# Exploring a minibinder for a Bacillota ACT domain-containing protein

The target is an ACT domain-containing protein from Bacillota.

Target sequence: MQIQQLSIFVENKSGRLAEITEVLAAARIDIRAISVADTSDFGILRLIVNKPDEAVAALKKAGLTVSLTNVIAMGIDDVPGAFSKAMRILADIGIDVEYMYAFISRKSGKAYVILRVKDSKKAVNALSSNGIQILTAEEFYGM

Starting binder sequence: GKSKIEKIIELAVKVKFRGIIVFPVRNEEDLKKIKELYEKSKGNFVVAAVFEDLSDEEKDKYLDKFLKILKSL

Predicted structure:
Amino acid sequence: MQIQQLSIFVENKSGRLAEITEVLAAARIDIRAISVADTSDFGILRLIVNKPDEAVAALKKAGLTVSLTNVIAMGIDDVPGAFSKAMRILADIGIDVEYMYAFISRKSGKAYVILRVKDSKKAVNALSSNGIQILTAEEFYGM
Amino acid sequence: GKSKIEKIIELAVKVKFRGIIVFPVRNEEDLKKIKELYEKSKGNFVVAAVFEDLSDEEKDKYLDKFLKILKSL
């Protein structure tokens, strides 16, 4: 239902990415998103996959430290202030955005933002009640 | 040597990855680098930006610039 993101603790992100993709491929798990934003001495590799629970099991069996977090995928209307409106809605109910990433869907050409917040259910309710498009996991994987 | 970002793009092209790859944006130079790497990748994957160490105003500004760059691709 909700989109779940894998967080994988890695020592050397470049060598570990290939290894992780091989583990997931062997388990027939498709990677939908990869974040390179956490590259430092140690990093957290963030992935969104089509079968998150199975991915956690496969990665743990391979000796990796991995966890799941919920993320929100919201549509951004092509009008001035659409993103700022969403951020104001969240701020007004006390929700901090820990991080976000933005992209444009190939199929629709529409802009989307992935948000990480601690209280995903509260955020989804507030955003959707204000007419902001929130993607289901199925819709996100189908893009 | 090759940056970690360049290595990830090379792997993504080699395996014909069609998903989303997220790159950090901290300044205008990061936007230019992402555009260059995306153009070299021949657009096989979707490019996303994460905005690090930026104020809410800067995030809004760079989000707008990023989306304009992607719409031009």
């Amino acid at each position: 239902m909700q989109i779940q993101q894998l967080s994988i603790f890695v020592e050397n992100k470049s060598g570990r990415l290939a290894e992780i993709t091989e583990v997931l491929a062997a388990a027939r798990i498709d990677i939908r998103a990869i974040s390179v934003a956490d590259t430092s001495d140690f990093g957290i590799l963030r992935l969104i996959v089509n079968k998150p629970d199975e991915a956690v099991a496969a990665l743990k069996k391979a000796g990796l430290t991995v966890s799941l977090t919920n993320v929100i995928a919201m549509g951004i209307d092509d009008v001035p202030g659409a993103f700022s409106k969403a951020m104001r809605i969240l701020a007004d109910i006390g929700i901090d955005v820990e991080y976000m990433y933005a992209f444009i869907s190939r199929k629709s050409g529409k802009a989307y933002v992935i948000l990480r917040v601690k209280d995903s259910k509260k955020a989804v309710n507030a955003l959707s009640s204000n007419g902001i498009q929130i993607l289901t996991a199925e819709e996100f994987y189908g893009m | 040597g090759k940056s970690k970002i360049e290595k990830i793009i090379e792997l993504a092209v080699k395996v014909k990855f069609r998903g989303i790859i997220v790159f950090p944006v901290r300044n205008e130079e990061d936007l230019k680098k992402i555009k260059e790497l995306y153009e070299k990748s021949k657009g096989n994957f979707v490019v996303a930006a994460v905005f690090e160490d930026l104020s809410d105003e800067e995030k809004d500004k760079y989000l707008d610039k990023f989306l304009k760059i992607l719409k031009s691709l």

All structures and outcomes here are computed, with nothing measured in a lab.

## 1. Asn44Glu

The binder's loop residue Asn44 hydrogen-bonds through its backbone to target Arg106. Does Asn44Glu qualify as an improvement?

Result: It doesn't; predicted binding is flat. Despite its opposite charge, Glu44 only grazes Arg106, and binder Asp60 loses contact with target Phe83.

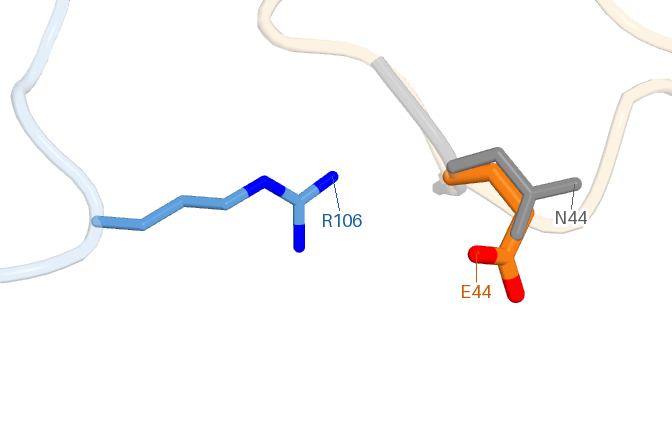
Asn44Glu beside target Arg106, with the old side chain gray, the new one orange and target residues blue. Throughout, dashed lines are the polar contacts of just the one model drawn; the discussion ignores those that don't recur across predictions.

## 2. Gly19Tyr

Gly19, in a binder loop, brushes target Arg32. Does Gly19Tyr reduce the binder's hold?

Result: Yes, the modelled hold is reduced. The ring only skims target Ile31 and Arg32, perhaps too little return for giving up glycine's flexibility.

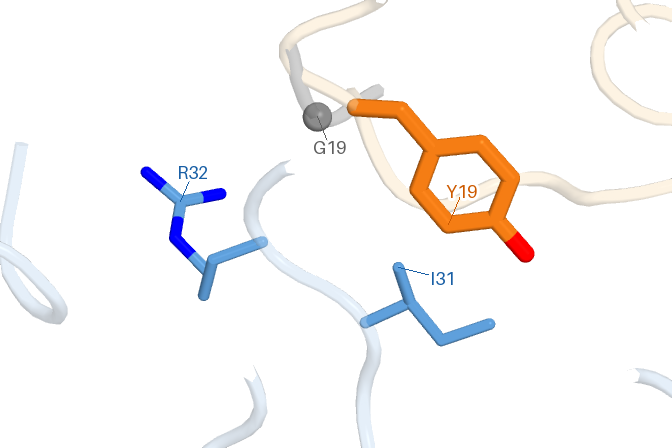
Gly19Tyr near target Ile31 and Arg32.

## 3. Lys7Glu and Leu70Ile

Lys7 in the binder's first helix has no steady partner, while Leu70 in its third rests on target Ile104. With Lys7Glu and Leu70Ile, is the binder less sticky?

Result: No, it is predicted to be stickier, and becomes the best design so far. Ile70 keeps the Ile104 contact, and Glu7 lightly touches target Ser14, Gly15 and Leu17. The charge reversal may suit nearby target Arg16, but this variant cannot separate the two substitutions.

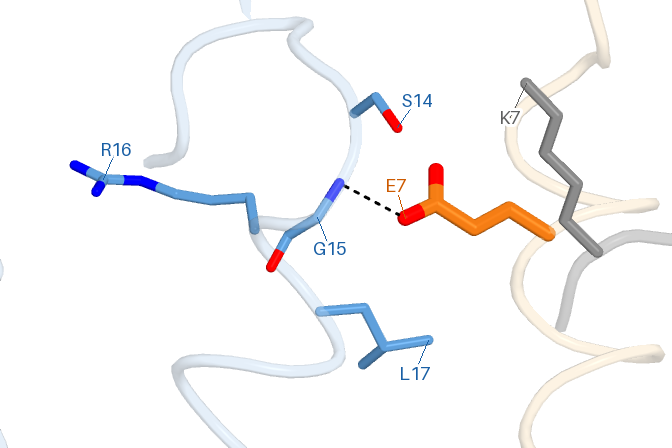
Lys7Glu near target Ser14, Gly15, Arg16 and Leu17.

## 4. Leu63Met

Leu63, in the binder's third helix, lies against target Phe83. Does Leu63Met enhance affinity over the best design so far?

Result: No, computed affinity is comparable. Methionine also reaches target Ala102 and Val113, but binder Phe45 loses its backbone hydrogen bond to target Arg106, possibly offsetting the gain.

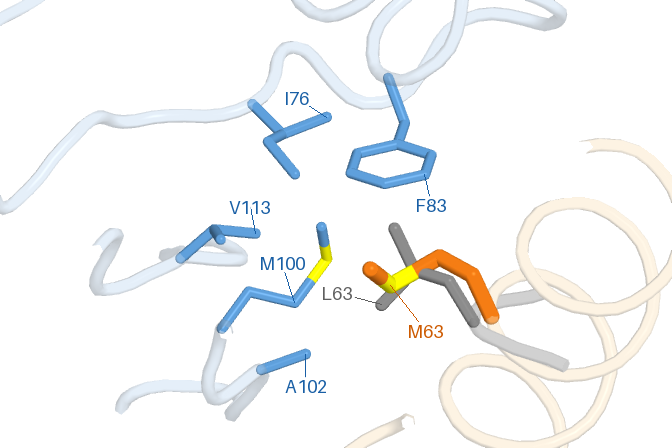
Leu63Met among target Phe83, Ala102 and Val113.

## 5. Phe17Pro and Asn44Tyr

In the binder's loops, Phe17 sits against target Ile31 and Ile34, and Asn44 hydrogen-bonds to target Arg106. Does Phe17Pro with Asn44Tyr count as an improvement?

Result: It doesn't; predicted binding goes down. Both new residues merely brush Arg106. Binder Arg18 gains hydrogen bonds but approaches the like-charged target Arg32. Lost hydrophobic packing is a plausible cause, though either substitution could be responsible.

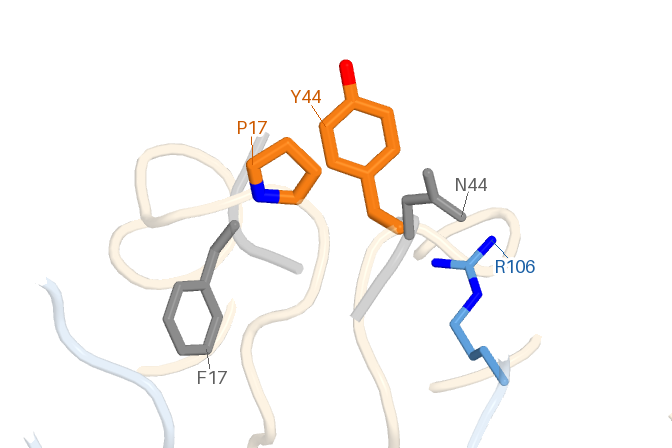
Phe17Pro and Asn44Tyr near target Arg106, with the old binder overlaid on the new pose.

## 6. Val46Glu

Val46, on the binder's second strand, contacts target Phe103 and Arg106. Does Val46Glu loosen the hold?

Result: No, the predicted hold is unaffected. Glu46 forms a salt bridge with target Arg32 and a hydrogen bond to the Arg106 backbone, but leaves Phe103. The polar gains may simply balance the lost packing.

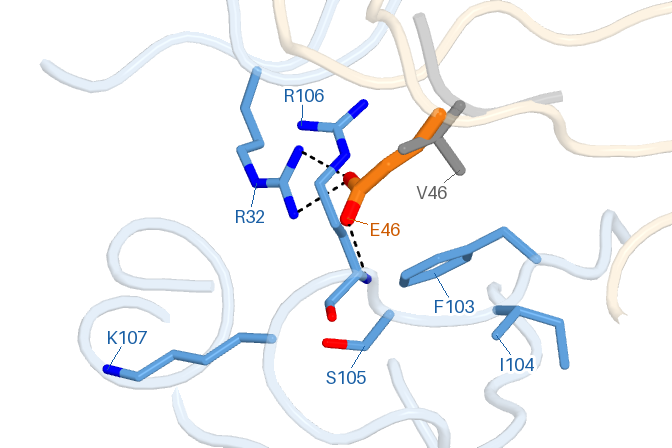
Val46Glu among target Arg32, Phe103 and Arg106.

## 7. Glu7Asn

The binder's Glu7 skims target Ser14, Gly15 and Leu17. Does Glu7Asn make the binder less sticky?

Result: No, it is modelled as about equally sticky. Asn7 has no steady partner, and binder Glu52 loses its salt bridge to target Arg46. A negative charge at position 7 therefore seems dispensable.

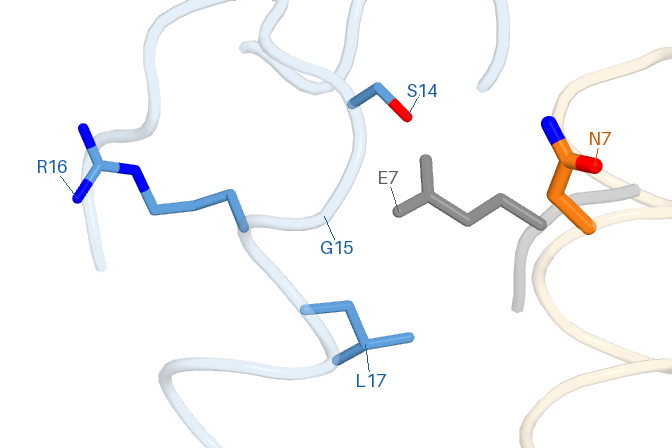
Glu7Asn near target Ser14, Gly15, Arg16 and Leu17.

## 8. Lys4Thr and Val50Trp

Lys4, in the binder's first helix, hydrogen-bonds to target Asn12 and touches target Val36; Val50, on its second strand, meets target Tyr101. Do Lys4Thr and Val50Trp together enhance affinity?

Result: No, expected affinity is comparable. Trp50 spreads across target Arg46, Tyr99 and Tyr101, while Thr4 loses touch with the target and binder Glu52 loses its salt bridge. These effects may cancel.

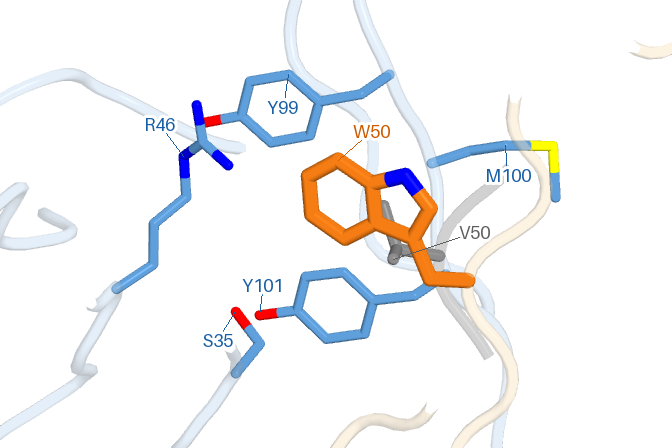
Val50Trp beside target Arg46, Tyr99 and Tyr101.

## 9. Ala49Val

Ala49, on the binder's second strand, pairs backbone to backbone with target Ala102. Does Ala49Val qualify as a gain?

Result: It doesn't; computed binding is flat. Valine keeps the hydrogen bond, which involves no side chain, and that probably explains the tolerance.

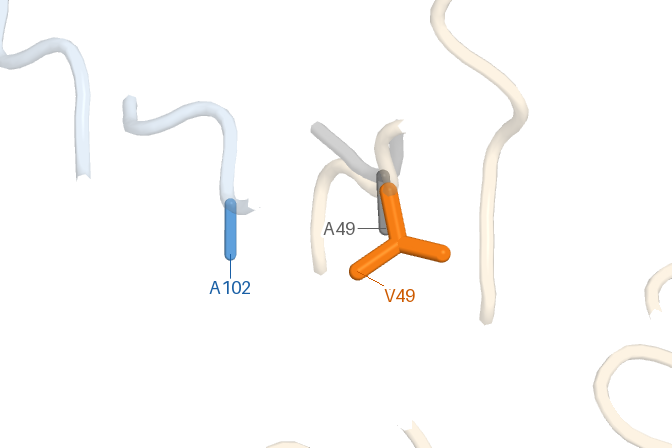
Ala49Val beside target Ala102.

## 10. Ala48Val

On the same binder strand, Ala48 rests against target Phe103. Does Ala48Val reduce the hold?

Result: Yes, the predicted hold is greatly reduced, and the binder can no longer be placed reliably. The likely inference is that a branched side chain lacks room where the strands meet.

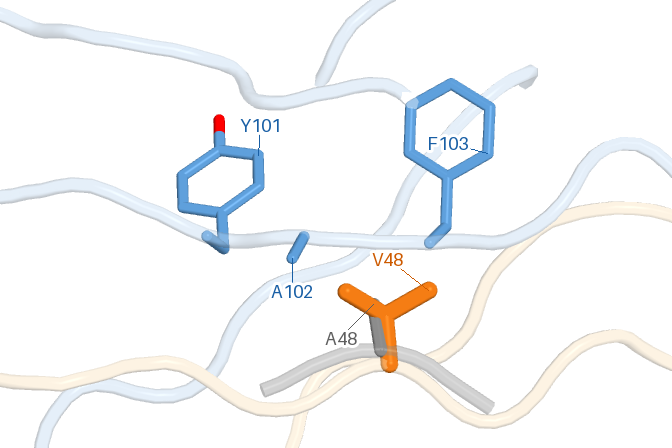
Ala48Val near target Tyr101, Ala102 and Phe103.

## 11. Glu7Lys and Phe66Tyr

The binder's Glu7 grazes target Ser14, Gly15 and Leu17, and Phe66 in its third helix contacts target Ala102. With Glu7Lys and Phe66Tyr, does stickiness fall?

Result: No, modelled stickiness is about equal, so the pair is not kept. Lys7 finds no steady partner, while Tyr66 touches target Ala102 and Phe103. The substitutions could be neutral or could offset each other.

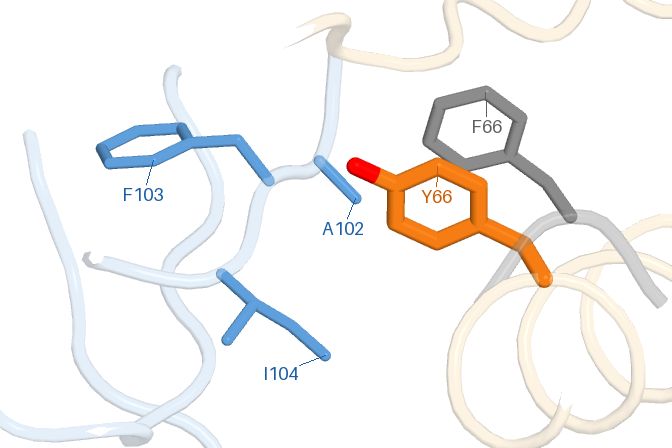
Phe66Tyr near target Ala102, Phe103 and Ile104.

## 12. Phe66Tyr

The best design so far still has Phe66 against target Ala102. Does Phe66Tyr alone enhance affinity?

Result: Yes, predicted affinity is enhanced, and Tyr66 is carried forward. Its hydroxyl hydrogen-bonds to the Ala102 backbone and the residue also meets target Phe103, plausibly anchoring the helix. This suggests that Lys7 masked the benefit in variant 11.

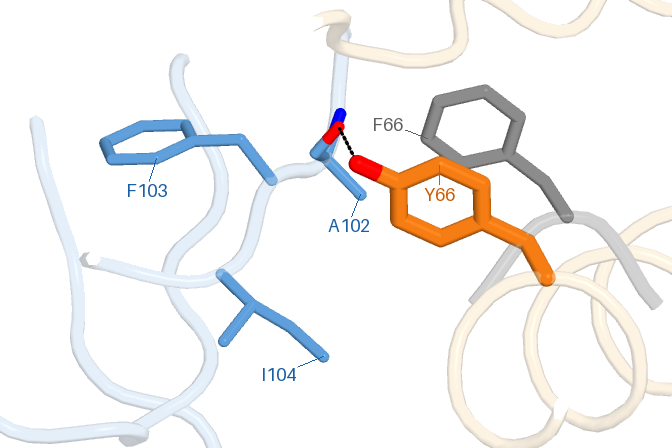
Phe66Tyr beside target Ala102, Phe103 and Ile104.

## 13. Leu11Arg and Ile21Leu

Leu11 in the binder's first helix leans on target Leu17, and Ile21 on its first strand brushes target Ile34. Does Leu11Arg with Ile21Leu earn a place?

Result: It doesn't; computed binding goes down. Leu21 settles against Ile34, but Arg11 leaves Leu17 and only skims target Ala18 and Thr21. Trading a hydrophobic contact for a charge may be the cost, though neither substitution is tested alone.

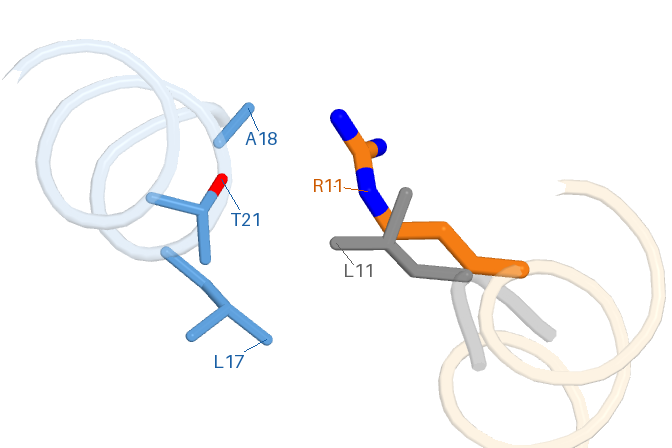
Leu11Arg near target Leu17, Ala18 and Thr21.

## 14. Ala48Glu

The binder's Ala48 touches the ring-bearing target residue Phe103. Does Ala48Glu weaken the hold?

Result: Yes, the modelled hold is far weaker, with no trustworthy bound arrangement. Burying a charge may hurt, but since uncharged valine also fares badly, size is the likelier shared cause.

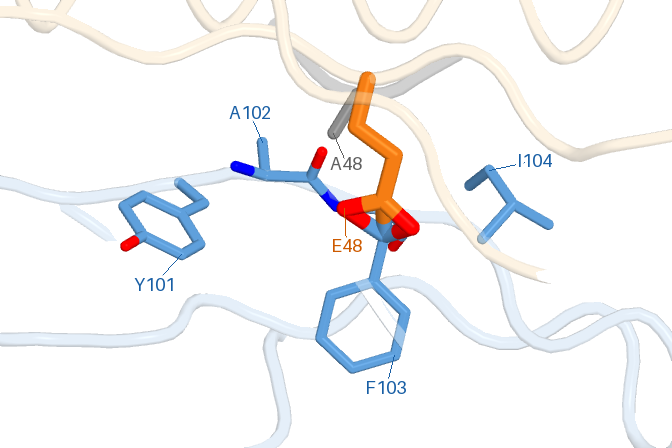
Ala48Glu near target Tyr101 and Phe103.

## 15. Ile8Trp

Ile8, in the binder's first helix, nestles among target Leu17, Ile34 and Val36. Is the Ile8Trp variant less sticky?

Result: Yes, it is predicted to be less sticky. Tryptophan touches the same residues, so the contacts don't explain the drop; its bulk may fit this patch less well.

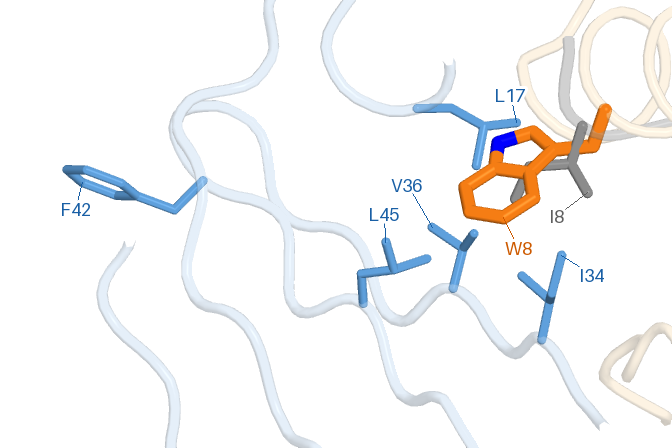
Ile8Trp among target Leu17, Ile34 and Val36.

## 16. Val50Ala

Val50, on the binder's second strand, lies against target Tyr101. Does Val50Ala enhance affinity?

Result: Yes, computed affinity is enhanced, making this the best design so far. Ala50 only grazes target Met100 and Tyr101, so added packing here is not the explanation. A smaller side chain may let the strands settle together, although tryptophan is tolerated alongside Lys4Thr.

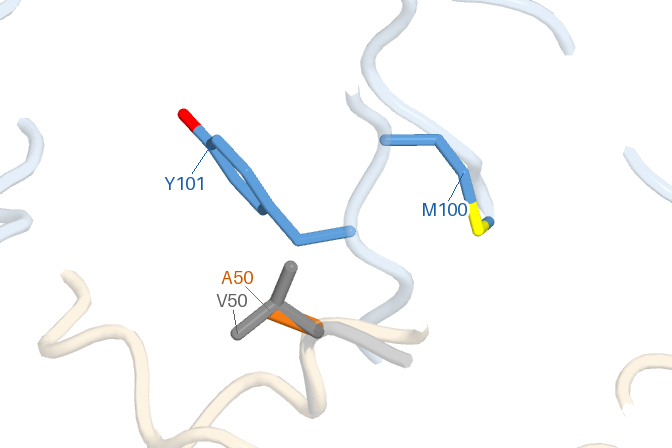
Val50Ala beside target Met100 and Tyr101.

## 17. Val46Ile

Earlier along that binder strand, Val46 touches target Phe103 and Arg106. Does Val46Ile qualify as an improvement?

Result: It doesn't; expected binding is flat. Isoleucine keeps the same partners, and its extra carbon appears to add little.

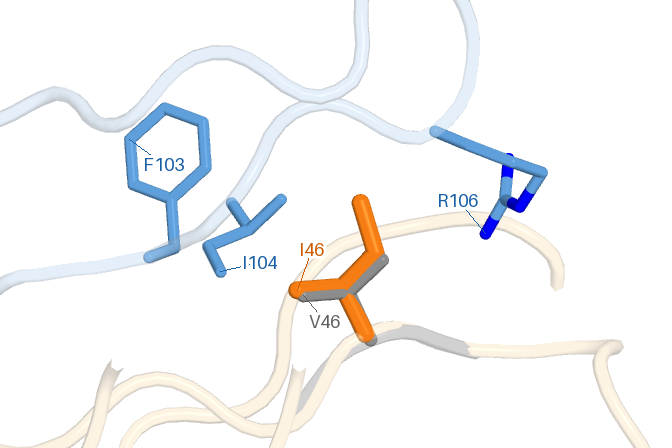
Val46Ile beside target Phe103 and Arg106.

## 18. Leu63Phe

The binder's helical Leu63 now contacts target Ile76 and Phe83. Does Leu63Phe reduce the hold?

Result: No, the predicted hold is unaffected. The ring also reaches target Ala102, but binder Leu67 and Lys71 lose their packing against target Ala111 and Ile104, respectively, suggesting an even trade.

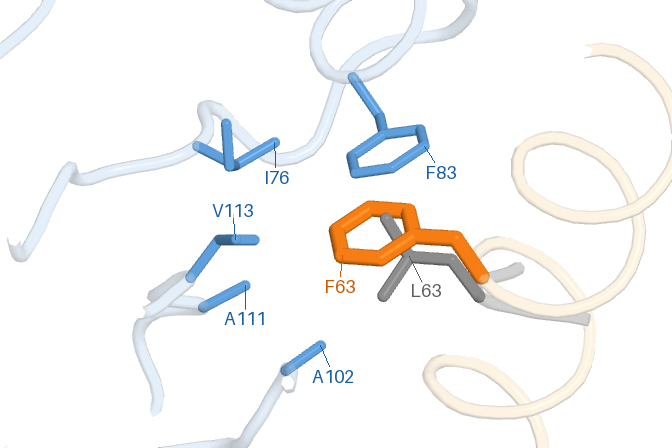
Leu63Phe among target Ile76, Phe83 and Ala102.

## 19. Val22Leu

Val22, on the binder's first strand, shares a backbone hydrogen bond with target Ile34 and fits against target Ile34, Ser35 and Tyr101. Does Val22Leu make the binder less sticky?

Result: Yes, it is modelled as far less sticky. Leucine keeps the same partners, which leaves the large drop poorly explained. Tyr101 shifts its contact from binder Ala48 to Ala50, hinting that the longer side chain disturbs a tight fit.

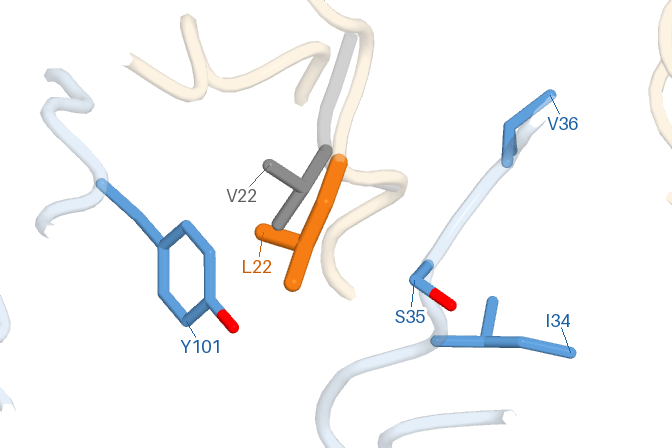
Val22Leu among target Ile34, Ser35 and Tyr101.

## Which design comes out best?

The variant 16 design, carrying Lys7Glu, Val50Ala, Phe66Tyr and Leu70Ile, is predicted to bind far better than the start, with a confidently modelled interface.

Final binder sequence: GKSKIEEIIELAVKVKFRGIIVFPVRNEEDLKKIKELYEKSKGNFVVAAAFEDLSDEEKDKYLDKYLKIIKSL

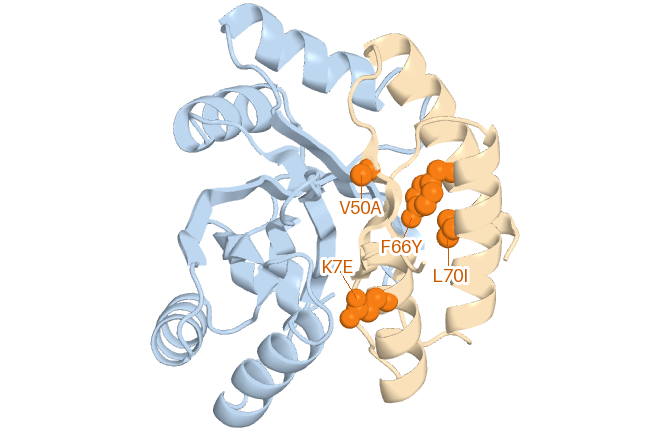
The final complex, with the target pale blue, the binder pale orange and the substituted side chains as orange spheres.

## What does this target want from a binder?

The predictions favor two binder strands that pair with the target's backbone: Ile20 and Val22 along target Arg32 and Ile34, and Ala49 and Phe51 along target Ala102 and Met100. Near target Tyr101 and Phe103, they prefer compact side chains, with valine at binder position 22 and alanine at 48 and 50.

Around the strands, they favor hydrophobic contacts. Binder Ile8, Leu11 and Phe17 cover target Leu17, Ile31 and Ile34, while binder Leu63, Leu67 and Ile70 cover target Phe83 and Ile104. Tyrosine is preferred at binder position 66, although its hydrogen bond is absent from the final model, and glutamate beats lysine at 7. Binder positions 46, 49 and 63 accept the alternatives tried without gain.

Above all, the predictions argue against enlarging binder Ala48 or Val22. They also disfavor bulky rings at 8 and 19 and, less certainly, giving up the hydrophobic contacts at 11 and 17.